Client: Which surface of the target, a STAS domain-containing protein from Cellulomonas, does this 65-residue minibinder cover?

Target: MTTTLLDHRAAGCPPAEPLDAGDWLTATLRPTGALGREDAVRLADVLGPLSASASLVIVDLGAARIASRRVAAVLDDAGARLEHRGGGLICVNVDPDDRTHLTDAGGHAVVVDAPPSAGPDDLDDQD

Starting binder: PSSEEKMKERLRRVADDLKRALKGWKVKIIDEIQPRKLPYFLAWYINLLAHDKGKRIPISLTISN

Predicted starting complex, target first:
């Protein structure tokens, strides 16, 4: 469905729509192993198109380690590009030692751990 | 044109952009999946494997409403 902007402007402009637009595109990457300088080049090649086209990029580092600061820099650059477009890049399952690599690179590759228990008494009765 | 078809088309365009940008890579679309395990909402998936010199990066693209 295509909305006619002229009609909205004539009647009063509503707030700009956020990134909702039922077109949320998420990309998930799962690199493996100790990610060195060659892997930084590979990740940059993959993240280039994704940072231009996705809404959210998730990098699952559960089977990987950051073995080069260049990898952290590549992830940070992609995160910054996504943030410029209103999206983001998150890293999940990040080894605690690797977390500092990501924050030192600029913090645009956001490390997401499970939040501290918001409800430690929450048992399995949500549904 | 339905929002379902728009979602599928955008997902395919992103996958094609990936293949084009990764021209020196072997990029293979493994699956294009309609939701069959998702409860009652629309989502589409394309799973790719980007492969370069023995290194593999699995990529899952998901678009949802």
């Amino acid at each position: 469905m295509t909305t006619t902007l002229l009609d909205h402007r004539a009647a009063g402009c509503p707030p700009a729509e956020p990134l909702d637009a039922g077109d949320w595109l998420t990309a998930t990457l799962r690199p493996t192993g100790a990610l060195g300088r060659e892997d930084a080049v590979r990740l940059a090649d993959v993240l280039g198109p994704l940072s231009a086209s996705a809404s959210l990029v998730i990098v699952d580092l559960g089977a990987a380690r950051i073995a080069s600061r260049r990898v952290a820099a590549v992830l940070d650059d992609a995160g910054a590009r996504l943030e410029h477009r209103g999206g983001g890049l998150i890293c999940v399952n990040v080894d605690p030692d690797d977390r500092t690599h990501l924050t030192d690179a600029g913090g645009h590759a956001v490390v997401v751990d499970a939040p501290p228990s918001a409800g430690p008494d929450d048992l399995d009765d949500q549904d | 044109p339905s929002s379902e078809e728009k979602m599928k088309e955008r997902l395919r365009r992103v996958a094609d952009d990936l293949k084009r940008a990764l021209k020196g890579w072997k990029v293979k679309i493994i699956d294009e999946i309609q939701p069959r395990k998702l409860p009652y909402f629309l989502a589409w998936y394309i799973n790719l494997l980007a492969h370069d010199k023995g290194k593999r990066i699995p990529i899952s693209l998901t678009i949802s409403n």

Consultant: It covers an exposed strand edge, Trp24 to Pro31, and the neighbouring helical face, Asp39 to Ser53. The binder's fourth strand pairs with that edge through backbone hydrogen bonds, while its helix lies over target Leu25, Pro49, Leu50 and Ser53. All structures and outcomes here are computed predictions, and none has been measured.

Client: How does the first candidate, A21Y with S60E, fare?

Consultant: It ranks higher than the start and becomes the working design. On the binder's helix, Tyr21 meets target Pro49 as alanine did, but offers a broad ring. In the pairing strand, Glu60 keeps serine's backbone bond to target Thr28. Binder Leu11 loses touch with target Leu25. The ring may cover the proline better, though neither edit is isolated.

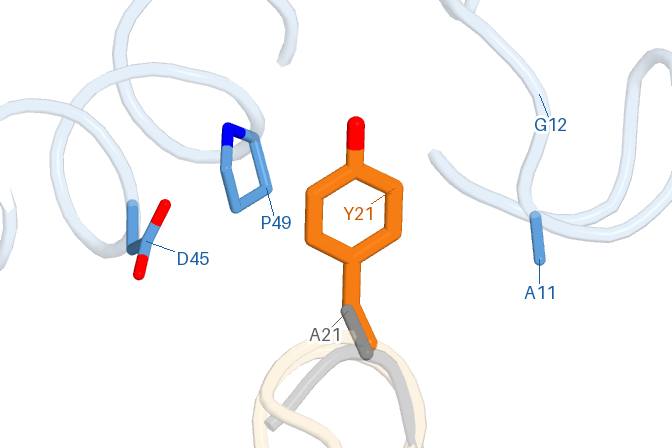
A21Y is overlaid on the new pose near target Asp45 and Pro49, with the old side chain gray, the new one orange and target residues blue. Each close-up shows one of several predicted models, with close polar atoms joined by dashes; a bond that most other predictions lack is treated as absent in the text.

Client: What about P58E with S64T?

Consultant: That scores far below the working design and is dropped. Binder Pro58 and Ser64 hold opposite ends of the strand pairing, bonding to the backbones of target Arg30 and Trp24. The candidate has no reliable placement, so there are no new contacts to explain the fall.

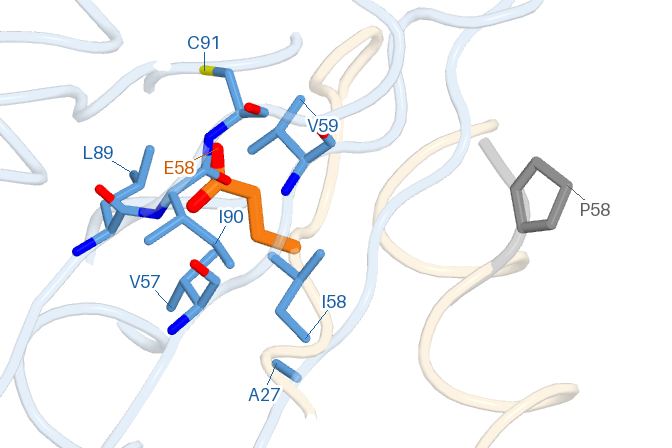
P58E is superimposed on the earlier pose, with target residues including Ala27, Val57 and Leu89.

Client: And R13Q, K55F and T62I?

Consultant: The modelled interface improves, and all three are kept. Binder Lys55 formed a salt bridge with target Asp39; Phe55 instead lies against target Asp39, Arg42 and Leu43, suggesting that this charged patch also offers useful nonpolar surface. Binder Ile62 retains the backbone bond to target Thr26, position 13 stays out of steady contact, and binder Ile57 gains target Pro31. The credit belongs to the set.

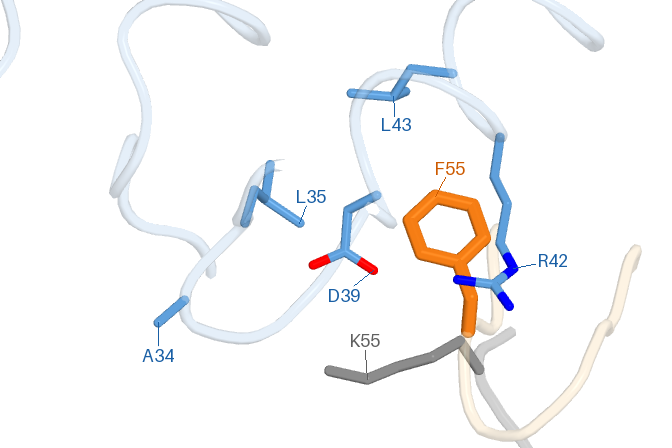
K55F appears beside target Leu35, Asp39, Arg42 and Leu43.

Client: What do S3I, K6R and P35K do?

Consultant: They rank far lower and are discarded. Positions 3 and 6 in the binder's helix and 35 in its second strand had no lasting target contact, and the candidate's position is uncertain. The contacts don't explain this result.

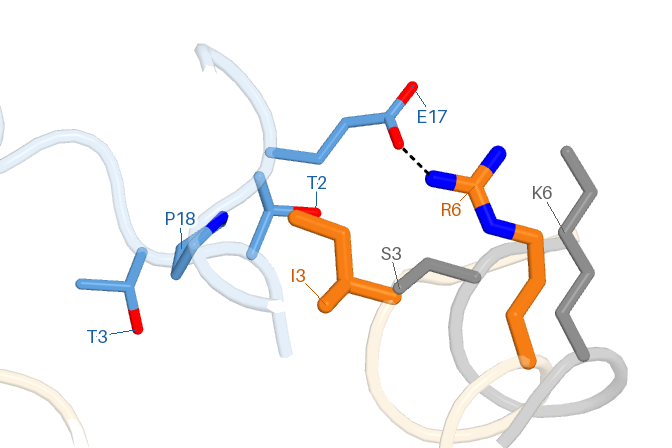
K6R and S3I are shown with target Thr2, Thr3, Glu17 and Pro18.

Client: Suppose K6R comes with S64T?

Consultant: The ranking is about level, so the working design stands. Binder Arg6 makes a salt bridge to target Asp23 that lysine did not, and Thr64 preserves the backbone bond to target Trp24. An added charge pair need not bring a gain, perhaps because water competes for exposed charges.

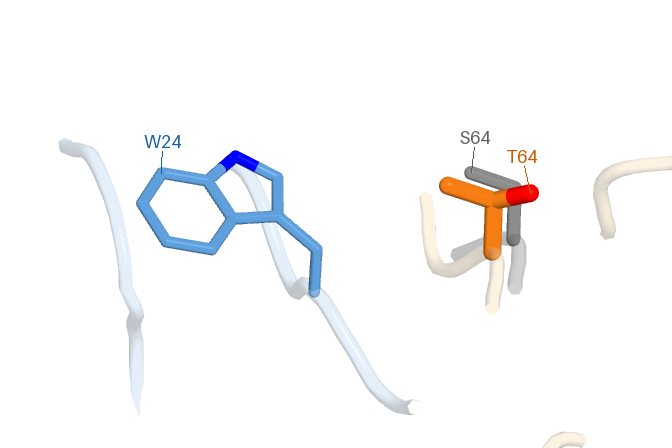
S64T is shown next to target Trp24.

Client: What happens with P58L alone?

Consultant: The modelled interface deteriorates sharply, and proline stays. Binder Pro58 both rests against target Arg30 and bonds to its backbone, whereas the leucine version finds no dependable arrangement. Proline restricts the backbone, which may matter in this particular binder sequence.

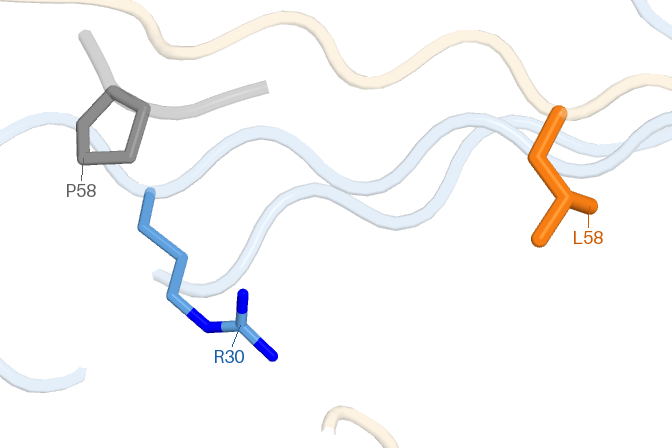
P58L is superimposed on the earlier pose beside target Arg30.

Client: And P58L together with K6R?

Consultant: This also scores far below the working design and is set aside. With no trustworthy placement, neither the bond to target Arg30 nor a bridge to target Asp23 can be assumed. K6R does not compensate here.

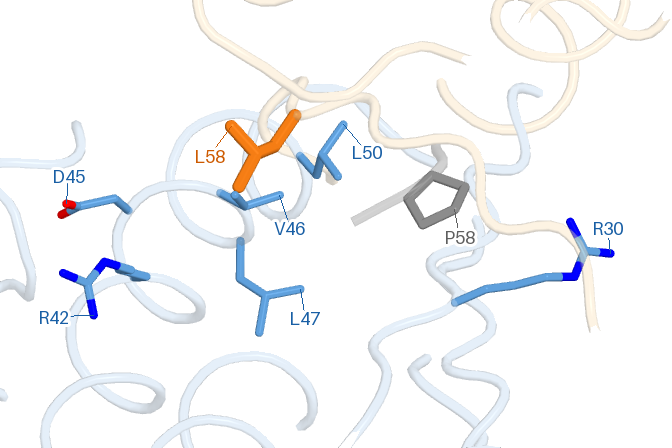
P58L is overlaid on the earlier pose with target Arg30, Arg42, Val46 and Leu50.

Client: How about R10K, R56I and E60S?

Consultant: The candidate ranks far lower and is dropped. Binder Arg10 had a hydrogen bond to the backbone of target Ser53, Arg56 grazed target Arg30 to Thr32, and Glu60 paired with target Thr28. The shorter lysine might miss that first bond, but the new complex is too uncertain to single out an edit.

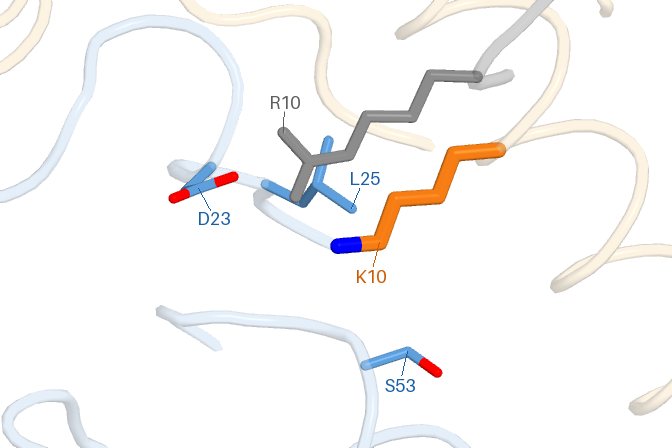
R10K is shown with target Asp23, Leu25 and Ser53.

Client: What comes of L22F, D52Y and E60L?

Consultant: They score far below the working design, which stands. Binder Leu22, in a loop, sat against target Asp45 and Val46; Asp52, in the third strand, formed a salt bridge with target Arg42; and Glu60 paired with target Thr28. Tyrosine cannot supply aspartate's charge, which is one possible cause, but no credible pose emerges to check it against.

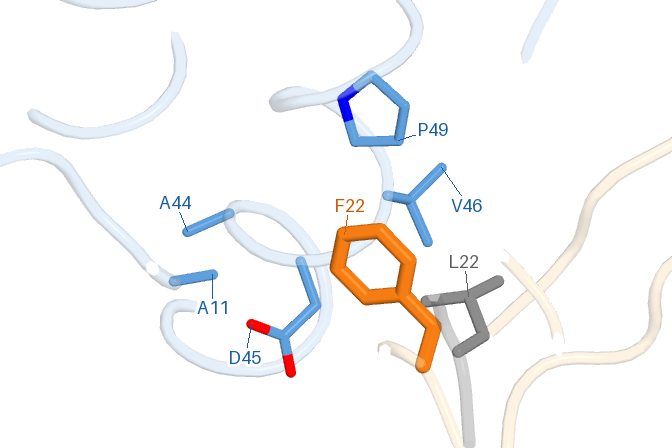
L22F is superimposed on the earlier pose near target Asp45, Val46 and Pro49.

Client: What about K6R, F41G and S64T?

Consultant: This ranks higher and becomes the working design. Binder Arg6 again bridges to target Asp23, and Thr64 keeps the bond to target Trp24. Those two edits were neutral together, so the difference points to F41G, in the binder's third strand. Neither phenylalanine nor glycine there steadily touches the target, so the contacts don't explain the gain; an effect on the binder's own shape is possible.

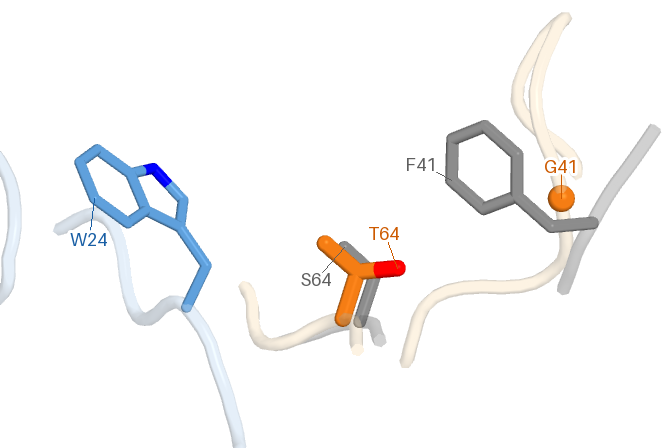
S64T and F41G are shown with target Trp24.

Client: And L18W, L22I and F55D?

Consultant: The ranking hardly moves, and none is kept. On the binder's helix, Trp18 retains leucine's contacts with target Pro49 and Leu50, reaches Ala27 and Ser53, and hydrogen-bonds to Ser53 and the Pro49 backbone. Binder Ile22 trades target Asp45 for Pro49, while Asp55 replaces phenylalanine's broad packing with a salt bridge to target Arg42. Binder Arg10 and Ile59 lose target Ser53 and Leu29, respectively, so gains and losses may cancel.

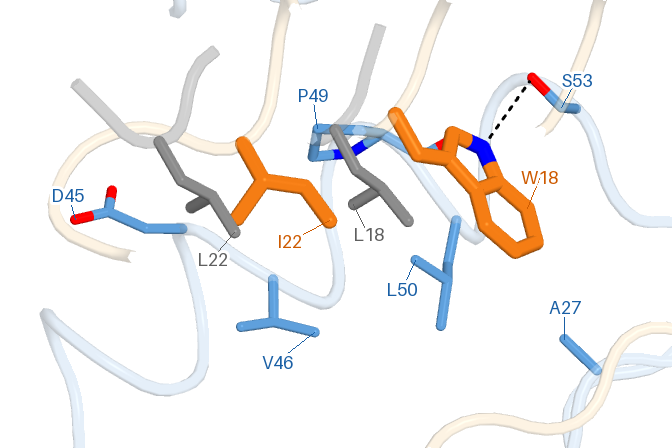
L18W and L22I appear among target Ala27, Val46, Pro49, Leu50 and Ser53.

Client: How do I62Y and T64V compare?

Consultant: They score below the working design and are dropped. The backbone bonds to target Thr26 and Trp24 persist, and binder Tyr62 even adds packing against Thr26. These contacts give no clear reason for the decline.

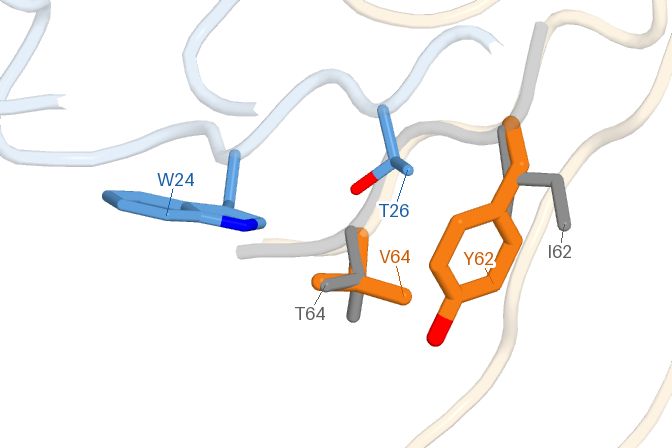
I62Y and T64V are shown opposite target Trp24 and Thr26.

Client: What about L61I, I63L and N65D?

Consultant: The modelled interface deteriorates greatly, so they are discarded. Binder residue 61 shifts from target Ala27 to Leu25, residue 63 still meets target Asp23 and Leu25, and binder Val14 loses target Ser53. The terminal residue still only brushes target Gly22 and Asp23, but now brings an acidic side chain. Altered branching or charge repulsion could each contribute.

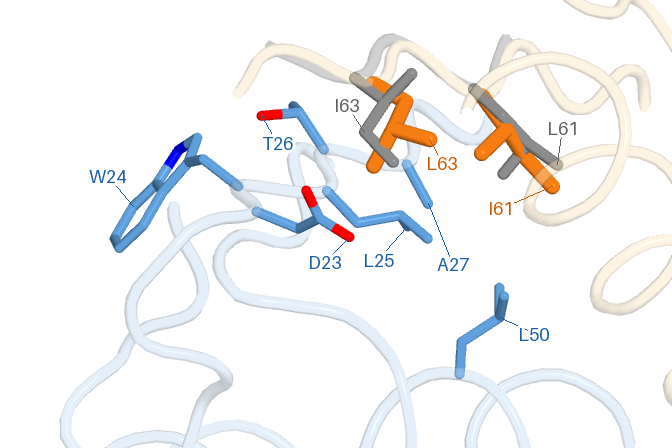
I63L and L61I are shown with target Asp23, Leu25, Ala27 and Leu50.

Client: And I62V by itself?

Consultant: It ranks about the same, and isoleucine stays. Binder Val62 makes the same backbone bond to target Thr26. Both side chains are beta-branched and suit strands, so the extra carbon seems to matter little.

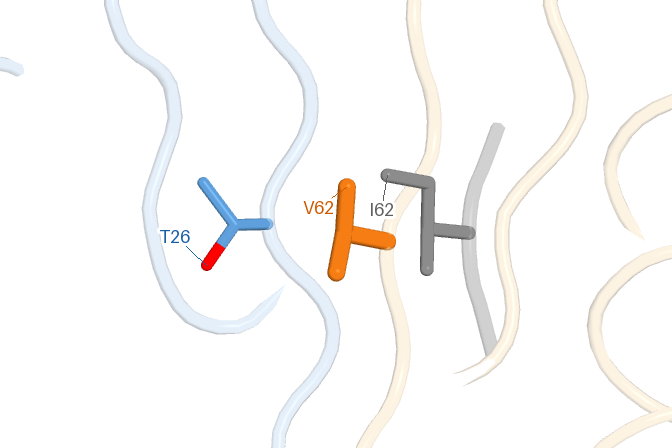
I62V is shown beside target Thr26.

Client: What follows from R10W with D17M?

Consultant: A much lower ranking, and neither edit is kept. Binder Arg10 touched target Leu25 and bonded to the Ser53 backbone; Trp10 instead lies against target Glu17 and Pro18. Binder position 17, previously without a steady partner, now meets target Pro15. Binder Val14 and Ile59 lose target Ser53 and Leu29, suggesting that the helix gains peripheral contacts at the main site's expense.

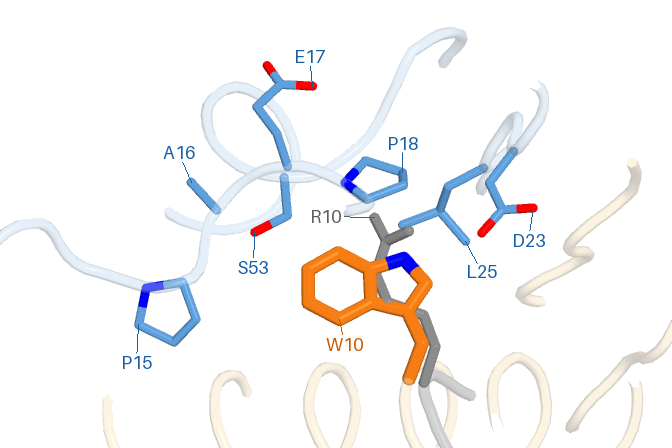
R10W appears with target Glu17, Pro18, Leu25 and Ser53.

Client: How about L18A, F55L and N65R?

Consultant: The modelled interface deteriorates, and the working design stands. Binder Ala18 no longer reaches target Pro49 and Leu50, and Leu55 keeps target Arg42 but loses Asp39 and Leu43. Binder Arg65 remains marginal near target Asp23. Reduced packing is a plausible cause, despite additions such as a salt bridge from binder Arg10 to target Asp20.

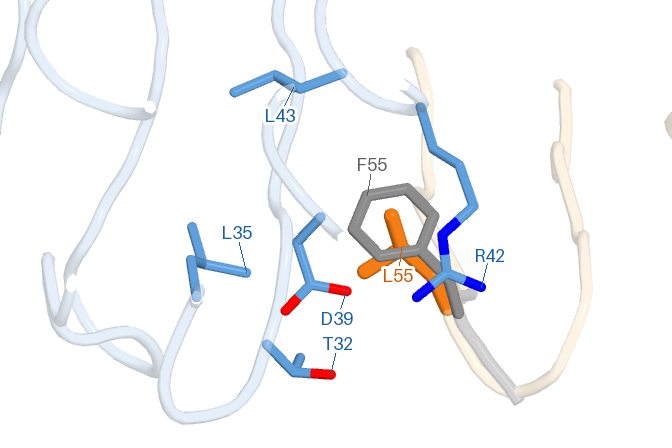
F55L is shown near target Leu35, Asp39, Arg42 and Leu43.

Client: And Y21A, A43S and P58E?

Consultant: The candidate comes out roughly even and isn't adopted. Binder Glu58 keeps the backbone bond to target Arg30 and adds a salt bridge to it. Nearby, binder Phe55 gains target Pro31 and Leu35, and Arg56 pairs with target Thr32. Binder Ala21 keeps target Pro49 but loses Asp45, possibly offsetting those gains, while position 43 has no steady contact either way. Evidently this sequence can be placed without Pro58.

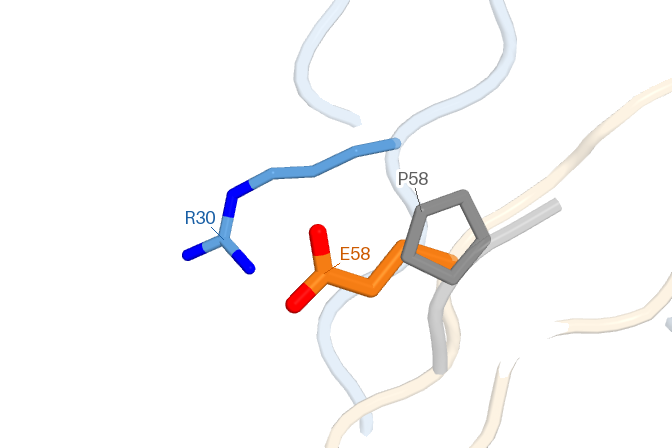
P58E is shown beside target Arg30.

Client: What does P58L do on the present working design?

Consultant: It scores above it and is kept. Binder Leu58 gives up proline's packing against target Arg30 but retains the backbone bond. Binder Phe55 gains target Pro31 and Leu35, and Lys53 meets target Arg42, so removing proline may let this stretch settle closer. The same edit ranked far lower earlier, even alongside K6R. That candidate lacked only F41G and S64T, so one or both apparently change what position 58 tolerates.

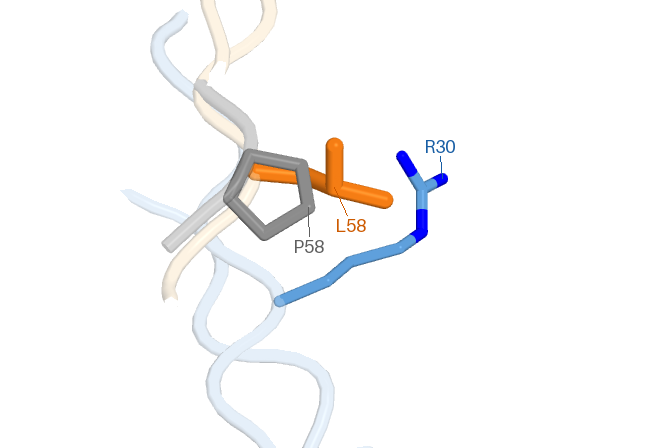
P58L is shown next to target Arg30.

Client: Which design is best overall?

Consultant: That one, carrying K6R, R13Q, A21Y, F41G, K55F, P58L, S60E, T62I and S64T. It ranks far higher than the start, and its interface is predicted with confidence.

Final binder: PSSEERMKERLRQVADDLKRYLKGWKVKIIDEIQPRKLPYGLAWYINLLAHDKGFRILIELIITN

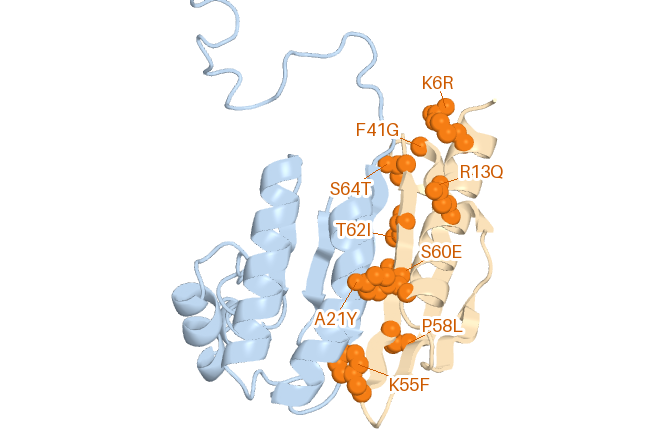
The final complex shows the target in pale blue and the binder in pale orange, with side chains that differ from the start as orange spheres.

Client: So what does this target want from a binder?

Consultant: The predictions favor a paired strand, with binder positions 56, 58, 60, 62 and 64 bonding to the backbones of target Thr32, Arg30, Thr28, Thr26 and Trp24. Between them, hydrophobic binder Ile57, Ile59, Leu61 and Ile63 cover target Pro31, Leu29, Ala27 and Leu25. Isoleucine or valine suits position 62, while leucine at 58 is favored only in the binder carrying Gly41 and Thr64.

Over the target's helical face, they favor nonpolar or aromatic side chains at binder positions 14, 18, 21, 22, 25 and 55. At the margins, binder Asp52 pairs with target Arg42, and binder Arg10 bonds to target Ser53.

They disfavor candidates that shrink 18 and 55 together, swap the branching at 61 and 63, or replace Arg10 or Asp52, although each warning comes from combined edits. Extra contacts alone don't ensure a higher ranking, and an edit's predicted value can reverse when the rest of the binder changes.